The target was a DUF7024 domain-containing protein from Mesorhizobium sp.

Target sequence: MALADEPEKFVRLTGFGAVESWGVWTDGELAMVEFEIAYGPAPTSLRLVLEPFLHAHRSEVAAELFINGTSIERRLFAARQDWKVALPPGSLLARHLTIGLRIENPASPRQLGLSSDERRLGLGLRLIELGG

Starting nanobody, numbered sequentially: EVQLVESGGGLVQAGESLRLSCAASGSISRFYAPGWYRQPPGKQREGVAAIASSGVPFYAESVKGRFAISKANAKNTVYLQMNSLRPEDTAVYYCKVGDDDNPYWGQGTQVTVSS

Computed backbone of the complex, before any changes:
């Protein structure tokens, strides 16, 4: 996973597959990245580099981004995108920040006859960065 | 090392409500990021709702506004309140706890919604 190695931040992944050299796939409809930031100023920006899992019958993946449970934007992914988001003031709640992704129609390579991979893939997370 | 006990499933009529419970025991340090999943007849298991460690809930689009996930930290229990049930909600419902590297699953509880 392409996260900065910063000691004041702790990151937890839920709803993703196994981490690979390039990043990690979402697995299923719901994925979360939780940050715990021990000290320092609250971040003001979020950057996501996301790549859709596409196949012969799907030329785009629809996903919705949430900050602390609040919907920010629904976006269509036909290719890798560099998604930059301004974080609202007060987004760091008790030193925690939760980034949610809802994938509308995740697809299994096994169900598609492409491989033995049973995960229901949506977006590949190549990079997630907090800035400020 | 974590044991999950699910309850609350059953047969109901469309429009009625059910409340599912999932109580965790054993190594309770693993009780984080609990979620509910379901497997409809003849389909793959799909995510329904999850709750972040901070308490922030997330829902699949098909259940948003009808289902509510909550947790009781003192009891290491996660709940799923299912309102306005539809025949399409018929499935075996599973709870899951733990991170993606060490997930723990319940045995499942059947929910059947008749029209």
């Amino acid at each position: 996973m392409a996260l900065a190695d910063e000691p004041e931040k702790f990151v937890r992944l839920t709803g993703f597959g196994a981490v690979e050299s390039w990043g990690v796939w979402t697995d299923g409809e719901l994925a979360m990245v939780e940050f715990e930031i021990a000290y320092g100023p609250a971040p003001t920006s979020l950057r996501l580099v996301l790549e859709p899992f596409l196949h012969a019958h799907r030329s785009e993946v629809a996903a919705e981004l949430f900050i602390n449970g609040t919907s920010i934007e629904r976006r269509l992914f036909a290719a890798r995108q560099d998604w930059k988001v301004a974080l609202p003031p007060g987004s760091l709640l008790a030193r925690h920040l939760t980034i949610g992704l809802r994938i509308e129609n995740p697809a299994s390579p096994r169900q598609l006859g492409l491989s033995s991979d049973e995960r229901r893939l949506g977006l590949g997370l190549r990079l997630i960065e907090l800035g400020g | 090392e974590v044991q999950l006990v699910e309850s609350g499933g059953g047969l109901v009529q469309a429009g009625e409500s059910l409340r599912l419970s999932c109580a965790a025991s054993g190594s309770i340090s693993r009780f984080y990021a609990p979620g509910w999943y379901r497997q409809p007849p003849g389909k793959q298991r799909e995510g329904v709702a999850a709750i972040a460690s901070s308490g922030v809930p997330f829902y699949a689009e098909s259940v948003k506004g009808r289902f509510a996930i909550s947790k009781a930290n003192a009891k290491n229990t996660v709940y799923l309140q299912m309102n306005s049930l539809r025949p399409e909600d018929t499935a075996v419902y599973y709870c899951k706890v733990g991170d993606d590297d060490n997930p723990y699953w319940g045995q499942g509880t059947q929910v059947t919604v008749s029209s």

Nothing here was measured in the lab; structures and binding outcomes alike are computational predictions.

## Mutant 1: Y32N

The first replacement put asparagine in place of Y32 in the binder's CDR1, which leaned against target R12. Once Y32N was made, the predicted interaction was strengthened, and this became the best design so far. N32 still touched R12, while binder F58 shifted off target T98 and toward L30 and L101, and binder E61 packed against target R102. The contact with R12 apparently did not need a bulky ring.

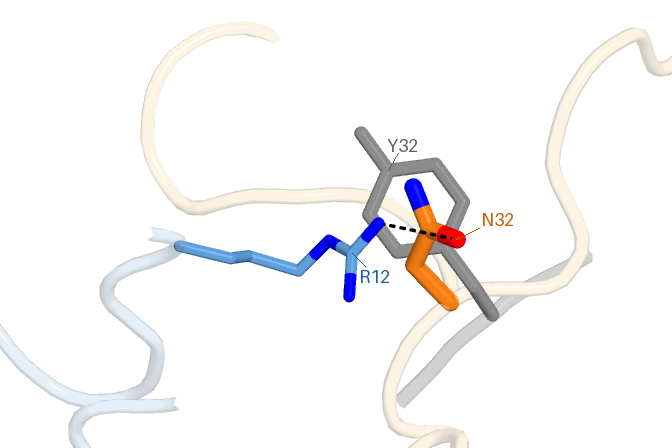
Y32N beside target R12, with the old side chain gray, the new one orange and target residues blue. In every panel, a dashed line is a polar contact in that particular model; a bond that most other predictions lack is treated as absent in the text.

## Mutant 2: V56N

V56N placed a polar amide in CDR2, where valine had rested on target N68. This variant was predicted to associate far less readily than the best design so far, and was dropped. N56 did gain a hydrogen bond to the backbone of target N68 and contact with G69. That bond may not have repaid the cost of stripping water from the amide.

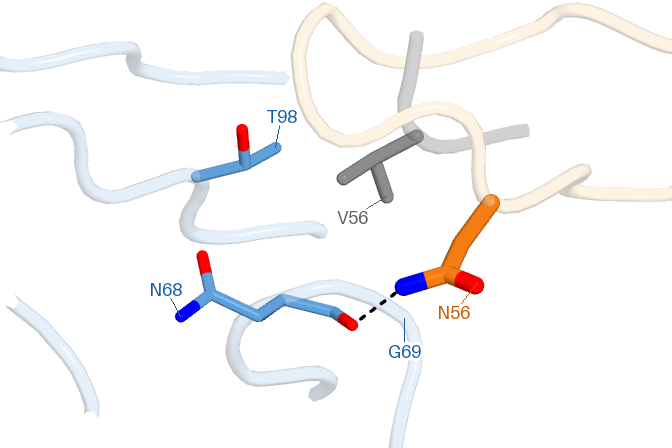
V56N with target N68, G69 and T98.

## Mutant 3: R30Y/D99Y

Tyrosines replaced R30 in CDR1, which had no consistent target partner, and D99 in CDR3, which only grazed target L13. In the prediction, R30Y/D99Y seemed to hurt binding badly, and neither was kept. The mutant had no reliable docked arrangement, so contacts could not explain the loss or assign it to either replacement.

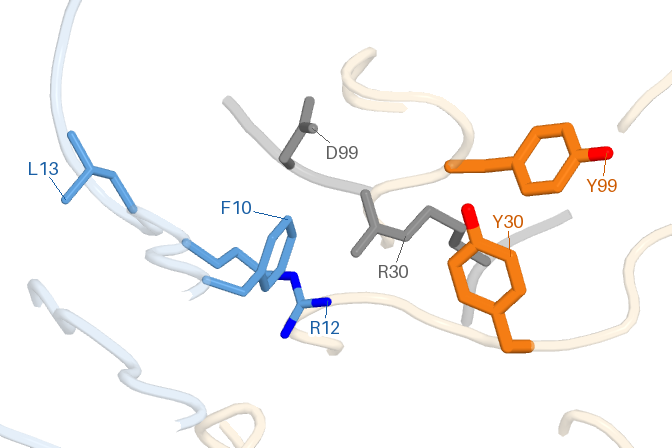
R30Y/D99Y laid onto the earlier design's pose, near target F10, R12 and L13.

## Mutant 4: D100E

D100E lengthened a CDR3 acid that lay along target T14, G15 and F16 and hydrogen-bonded to the backbone of the latter two. In the modelled complex, this was a roughly affinity-neutral change, so aspartate stayed. E100 covered the same residues but kept only the bond to G15, suggesting that this loop allowed some play in geometry.

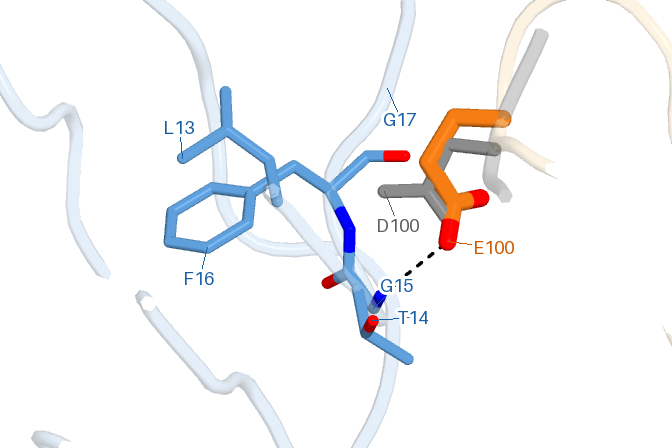
D100E along target residues L13 through G17.

## Mutant 5: R30H/I51F

This pair put histidine at binder R30, which had no lasting target contact, and phenylalanine at CDR2's I51, which just brushed target M32. Honestly, the mutant looked like a big step backward in predicted binding, and it was discarded. No dependable binding mode emerged. A ring at 51 might have disturbed CDR2, but neither replacement was tested alone.

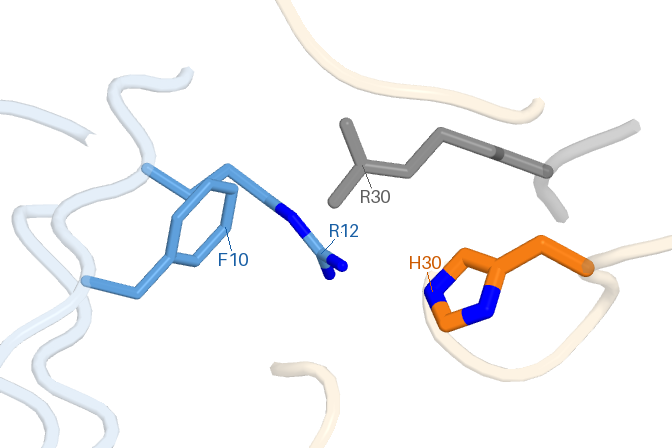
R30H near target F10 and R12.

## Mutant 6: F58L

F58L trimmed a CDR2 side chain that spread over a hydrophobic target patch formed by L30, M32, F66, G100 and L101. With leucine in place, the computed interaction was greatly strengthened, giving a new best design so far.

L58 kept contact with L30, M32 and F66. Nearby, binder S54 gained a hydrogen bond to target T98, and binder V56 also reached T98. The smaller, still greasy side chain probably let CDR2 settle better against the target's strands, even though it covered less of the patch itself.

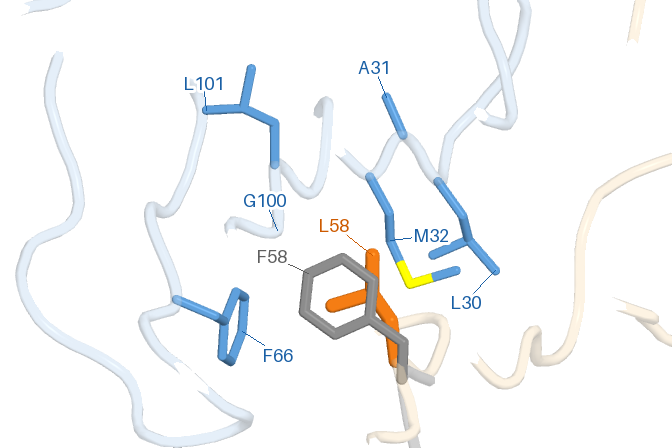
F58L against target L30, M32, F66, G100 and L101.

## Mutant 7: S53R/L58F

Here phenylalanine returned to binder position 58, where leucine touched target L30, M32 and F66, and arginine replaced CDR2's S53, which hydrogen-bonded to target E34 through both side chain and backbone. The variant was expected to associate much less readily, so S53 and L58 stayed.

R53 kept only the backbone bond and brought its positive charge close to target R12. F58 spread across the patch again, and binder S54 lost its bond to target T98. Both charge repulsion and undoing F58L plausibly contributed.

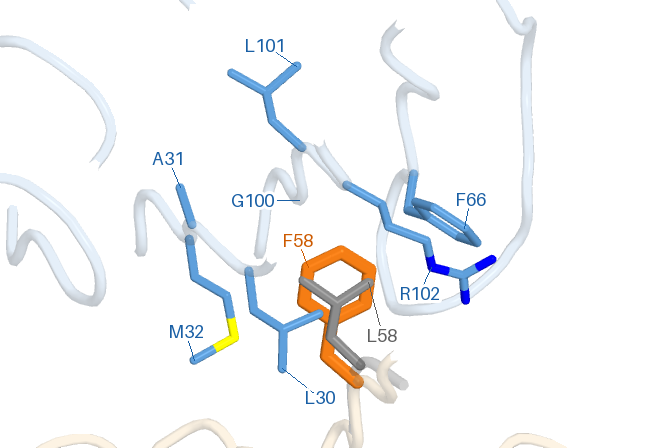
L58F among target residues including L30, M32, F66 and R102.

## Mutant 8: D100N

D100N removed the charge from the CDR3 residue that gripped the backbone of target G15 and F16. It seemed not to matter for predicted binding and was not carried forward. N100 bonded to the backbone of target F16 and G17 and made a main-chain hydrogen bond with L13. Together with D100E, this suggested that hydrogen bonding to the loop counted for more than charge.

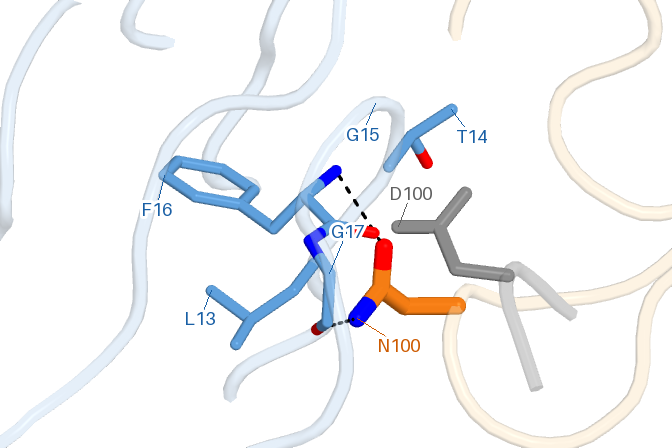
D100N with target L13, T14, G15, F16 and G17.

## Mutant 9: Y59G

Y59G removed the whole side chain from a CDR2 residue whose backbone hydrogen-bonded to target R102. For the complex, the change was computed to be about affinity-neutral, and tyrosine was retained. G59 made the same bond, which likely explained the tolerance: a main-chain contact needs no particular side chain.

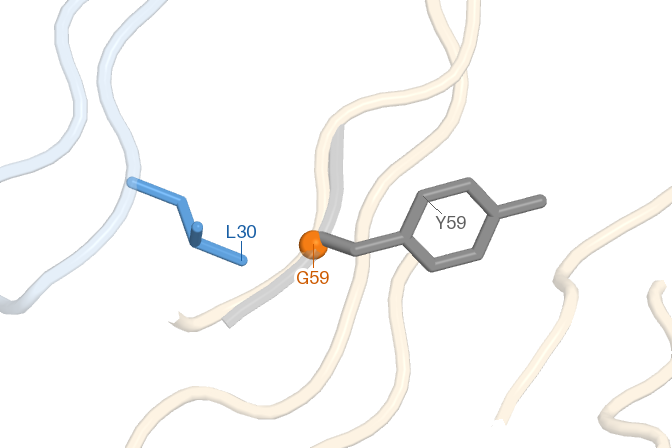
Y59G near target L30.

## Mutant 10: N32D

N32D introduced a negative charge where the CDR1 asparagine touched target R12. Frankly, the mutant looked like a wash in the prediction, and the best design so far kept N32. D32 held the contact and added a salt bridge to R12. Ion pairs at a protein surface often gain little because water already solvates both partners well, which may have applied here.

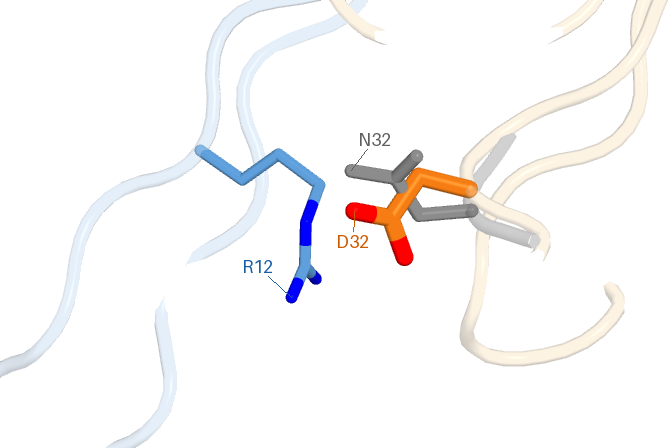
N32D beside target R12.

## Mutant 11: V56T

V56T swapped a methyl for a hydroxyl on the CDR2 valine lying against target N68 and T98. Once it was made, the predicted interaction was essentially preserved, and valine stayed. T56 touched the same residues. Threonine is polar but shares valine's beta-branched shape, so the trouble with V56N was probably its shape or its amide rather than polarity in general.

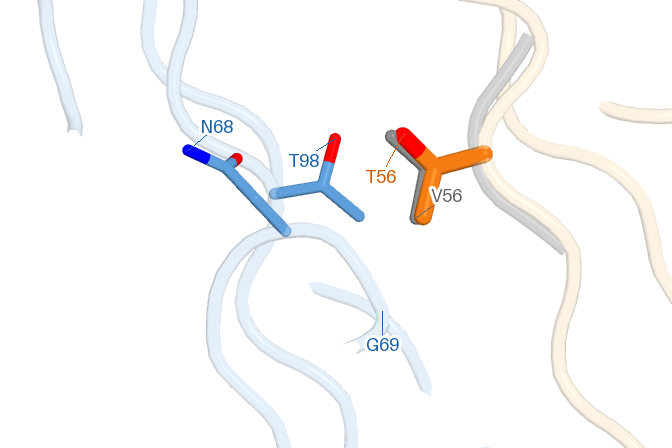
V56T with target N68, G69 and T98.

## Mutant 12: S53A/P57F

Both replacements fell in CDR2: alanine for S53, the hydrogen-bonding partner of target E34, and phenylalanine for P57, which skimmed target G69. The variant was modelled as associating far less readily and was set aside. It could not be placed reliably on the target, leaving the cause open. Losing the serine hydroxyl or proline's restraint on the backbone could each have mattered.

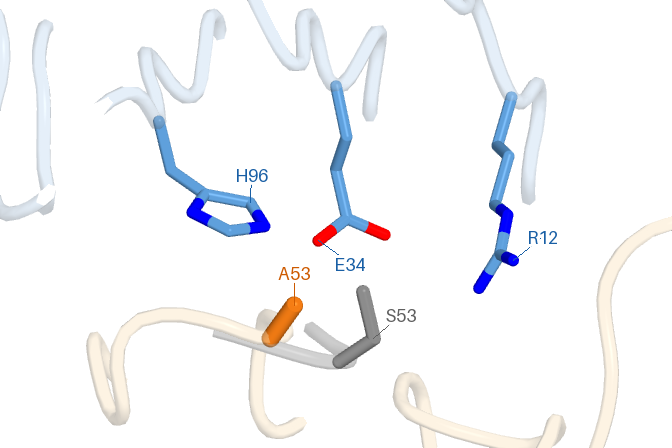
S53A near target R12, E34 and H96.

## Mutant 13: A52R

A52R put a long, charged side chain where a CDR2 alanine was tucked against target M32 and E34. It seemed to hurt predicted binding severely, so alanine remained. There was no trustworthy complex to inspect. Most likely arginine did not fit in the space a methyl group had occupied, even with an acid next door.

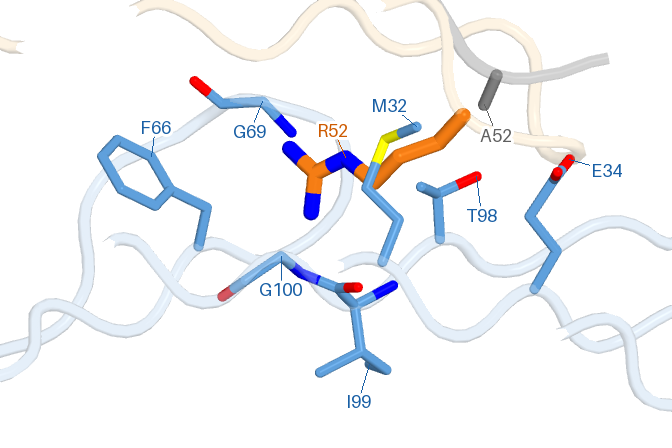
A52R laid onto the earlier design's pose, among target residues including M32, E34, F66 and T98.

## Mutant 14: A50V/D101E

This mutant enlarged A50 in CDR2, which hardly reached target L30 and M32, and D101 in CDR3, which had no regular target contact. In the modelled complex, A50V/D101E was an affinity-enhancing change, and both entered the best design so far. V50 now packed against L30 and M32, while E101 made glancing contact with target V19. Better filling of the hydrophobic patch was a plausible reason, though the credit could not be divided between the two.

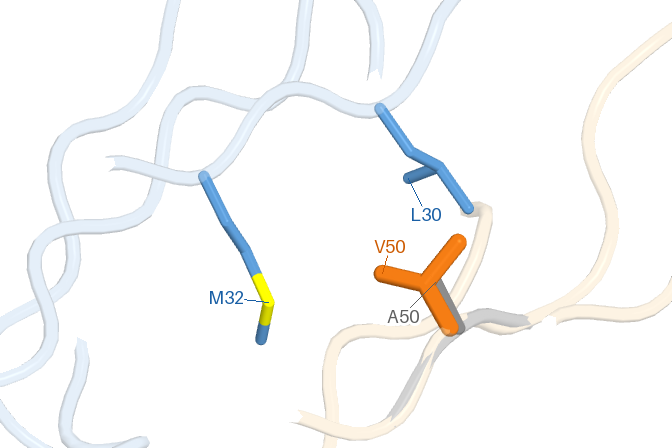
A50V against target L30 and M32.

## Mutant 15: A33G

A33G removed the CDR1 methyl group that sat on target T14. Honestly, predicted binding looked about the same, and alanine was kept. G33 had only marginal contact with T14, so that bit of packing apparently contributed little.

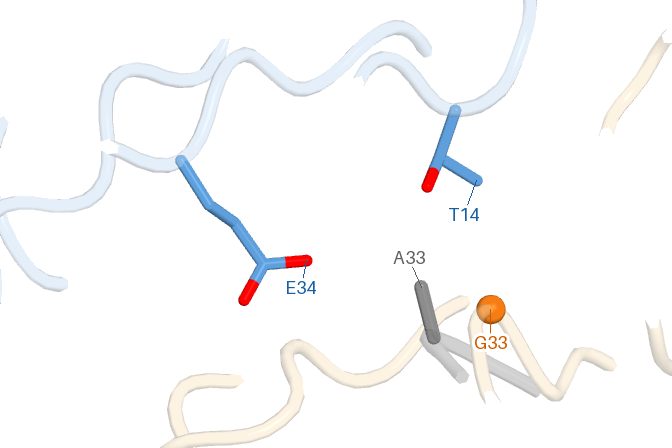
A33G with target T14 and E34.

## Mutant 16: N32G

N32G removed the CDR1 side chain resting against target R12. Once it was made, the predicted interaction was strengthened, and the replacement was kept. G32 only lightly touched target R12, L13, T14 and E34, and binder S54 lost its hydrogen bond to target T98, so the contacts offered no clear explanation. Less bulk or more backbone freedom may have helped the loop settle, consistent with tyrosine faring worst here and asparagine and aspartate in between.

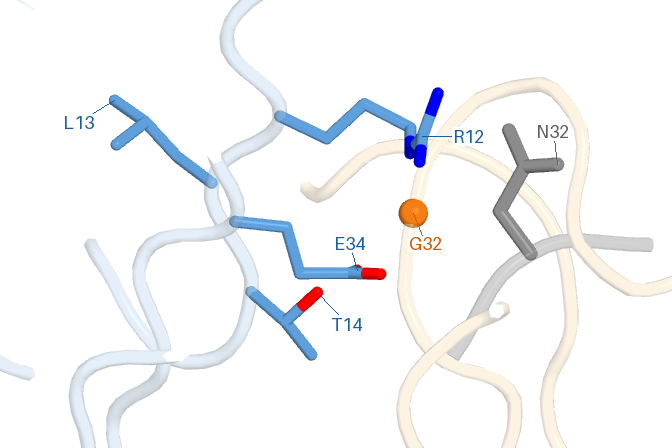
N32G near target R12, L13, T14 and E34.

## The final design and what the target wants

The best design overall carried Y32G/A50V/F58L/D101E and was predicted to bind far better than the starting nanobody, with a well-defined modelled interface.

Final sequence: EVQLVESGGGLVQAGESLRLSCAASGSISRFGAPGWYRQPPGKQREGVAVIASSGVPLYAESVKGRFAISKANAKNTVYLQMNSLRPEDTAVYYCKVGDDENPYWGQGTQVTVSS

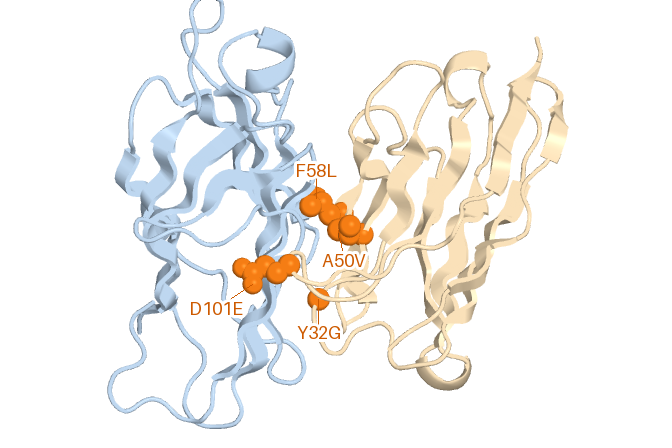
The final complex, with the target pale blue, the binder pale orange and side chains that differ from the start as orange spheres.

The predictions favored a compact CDR2 against the target's hydrophobic patch around L30, M32 and F66. Leucine rather than phenylalanine at binder 58 gave the clearest gain, and valine at 50 helped in combination with glutamate at 101, which ended up bonded to the backbone of target V19. The favored CDR2 also kept a small alanine at 52, serine at 53 bonding to target R12 and E34, and a beta-branched residue at 56.

Elsewhere on the binder, the predictions preferred glycine at 32 and accepted aspartate, glutamate or asparagine at 100 to hydrogen-bond with the target loop around F16. Side chains at 33 and 59 mattered little. Framework contacts were present but untested: binder Q44 with target Q111, the binder R45 and G47 backbones with target R120 and E29, and binder E61 with target R102.

The predictions argued against aromatic bulk at binder 32 or 58, arginine at 52 and asparagine at 56. R30Y/D99Y, R30H/I51F, S53R/L58F and S53A/P57F were strongly disfavored as pairs. Overall, they seemed to reward side chains that fit the available space more than an added hydrogen bond or salt bridge.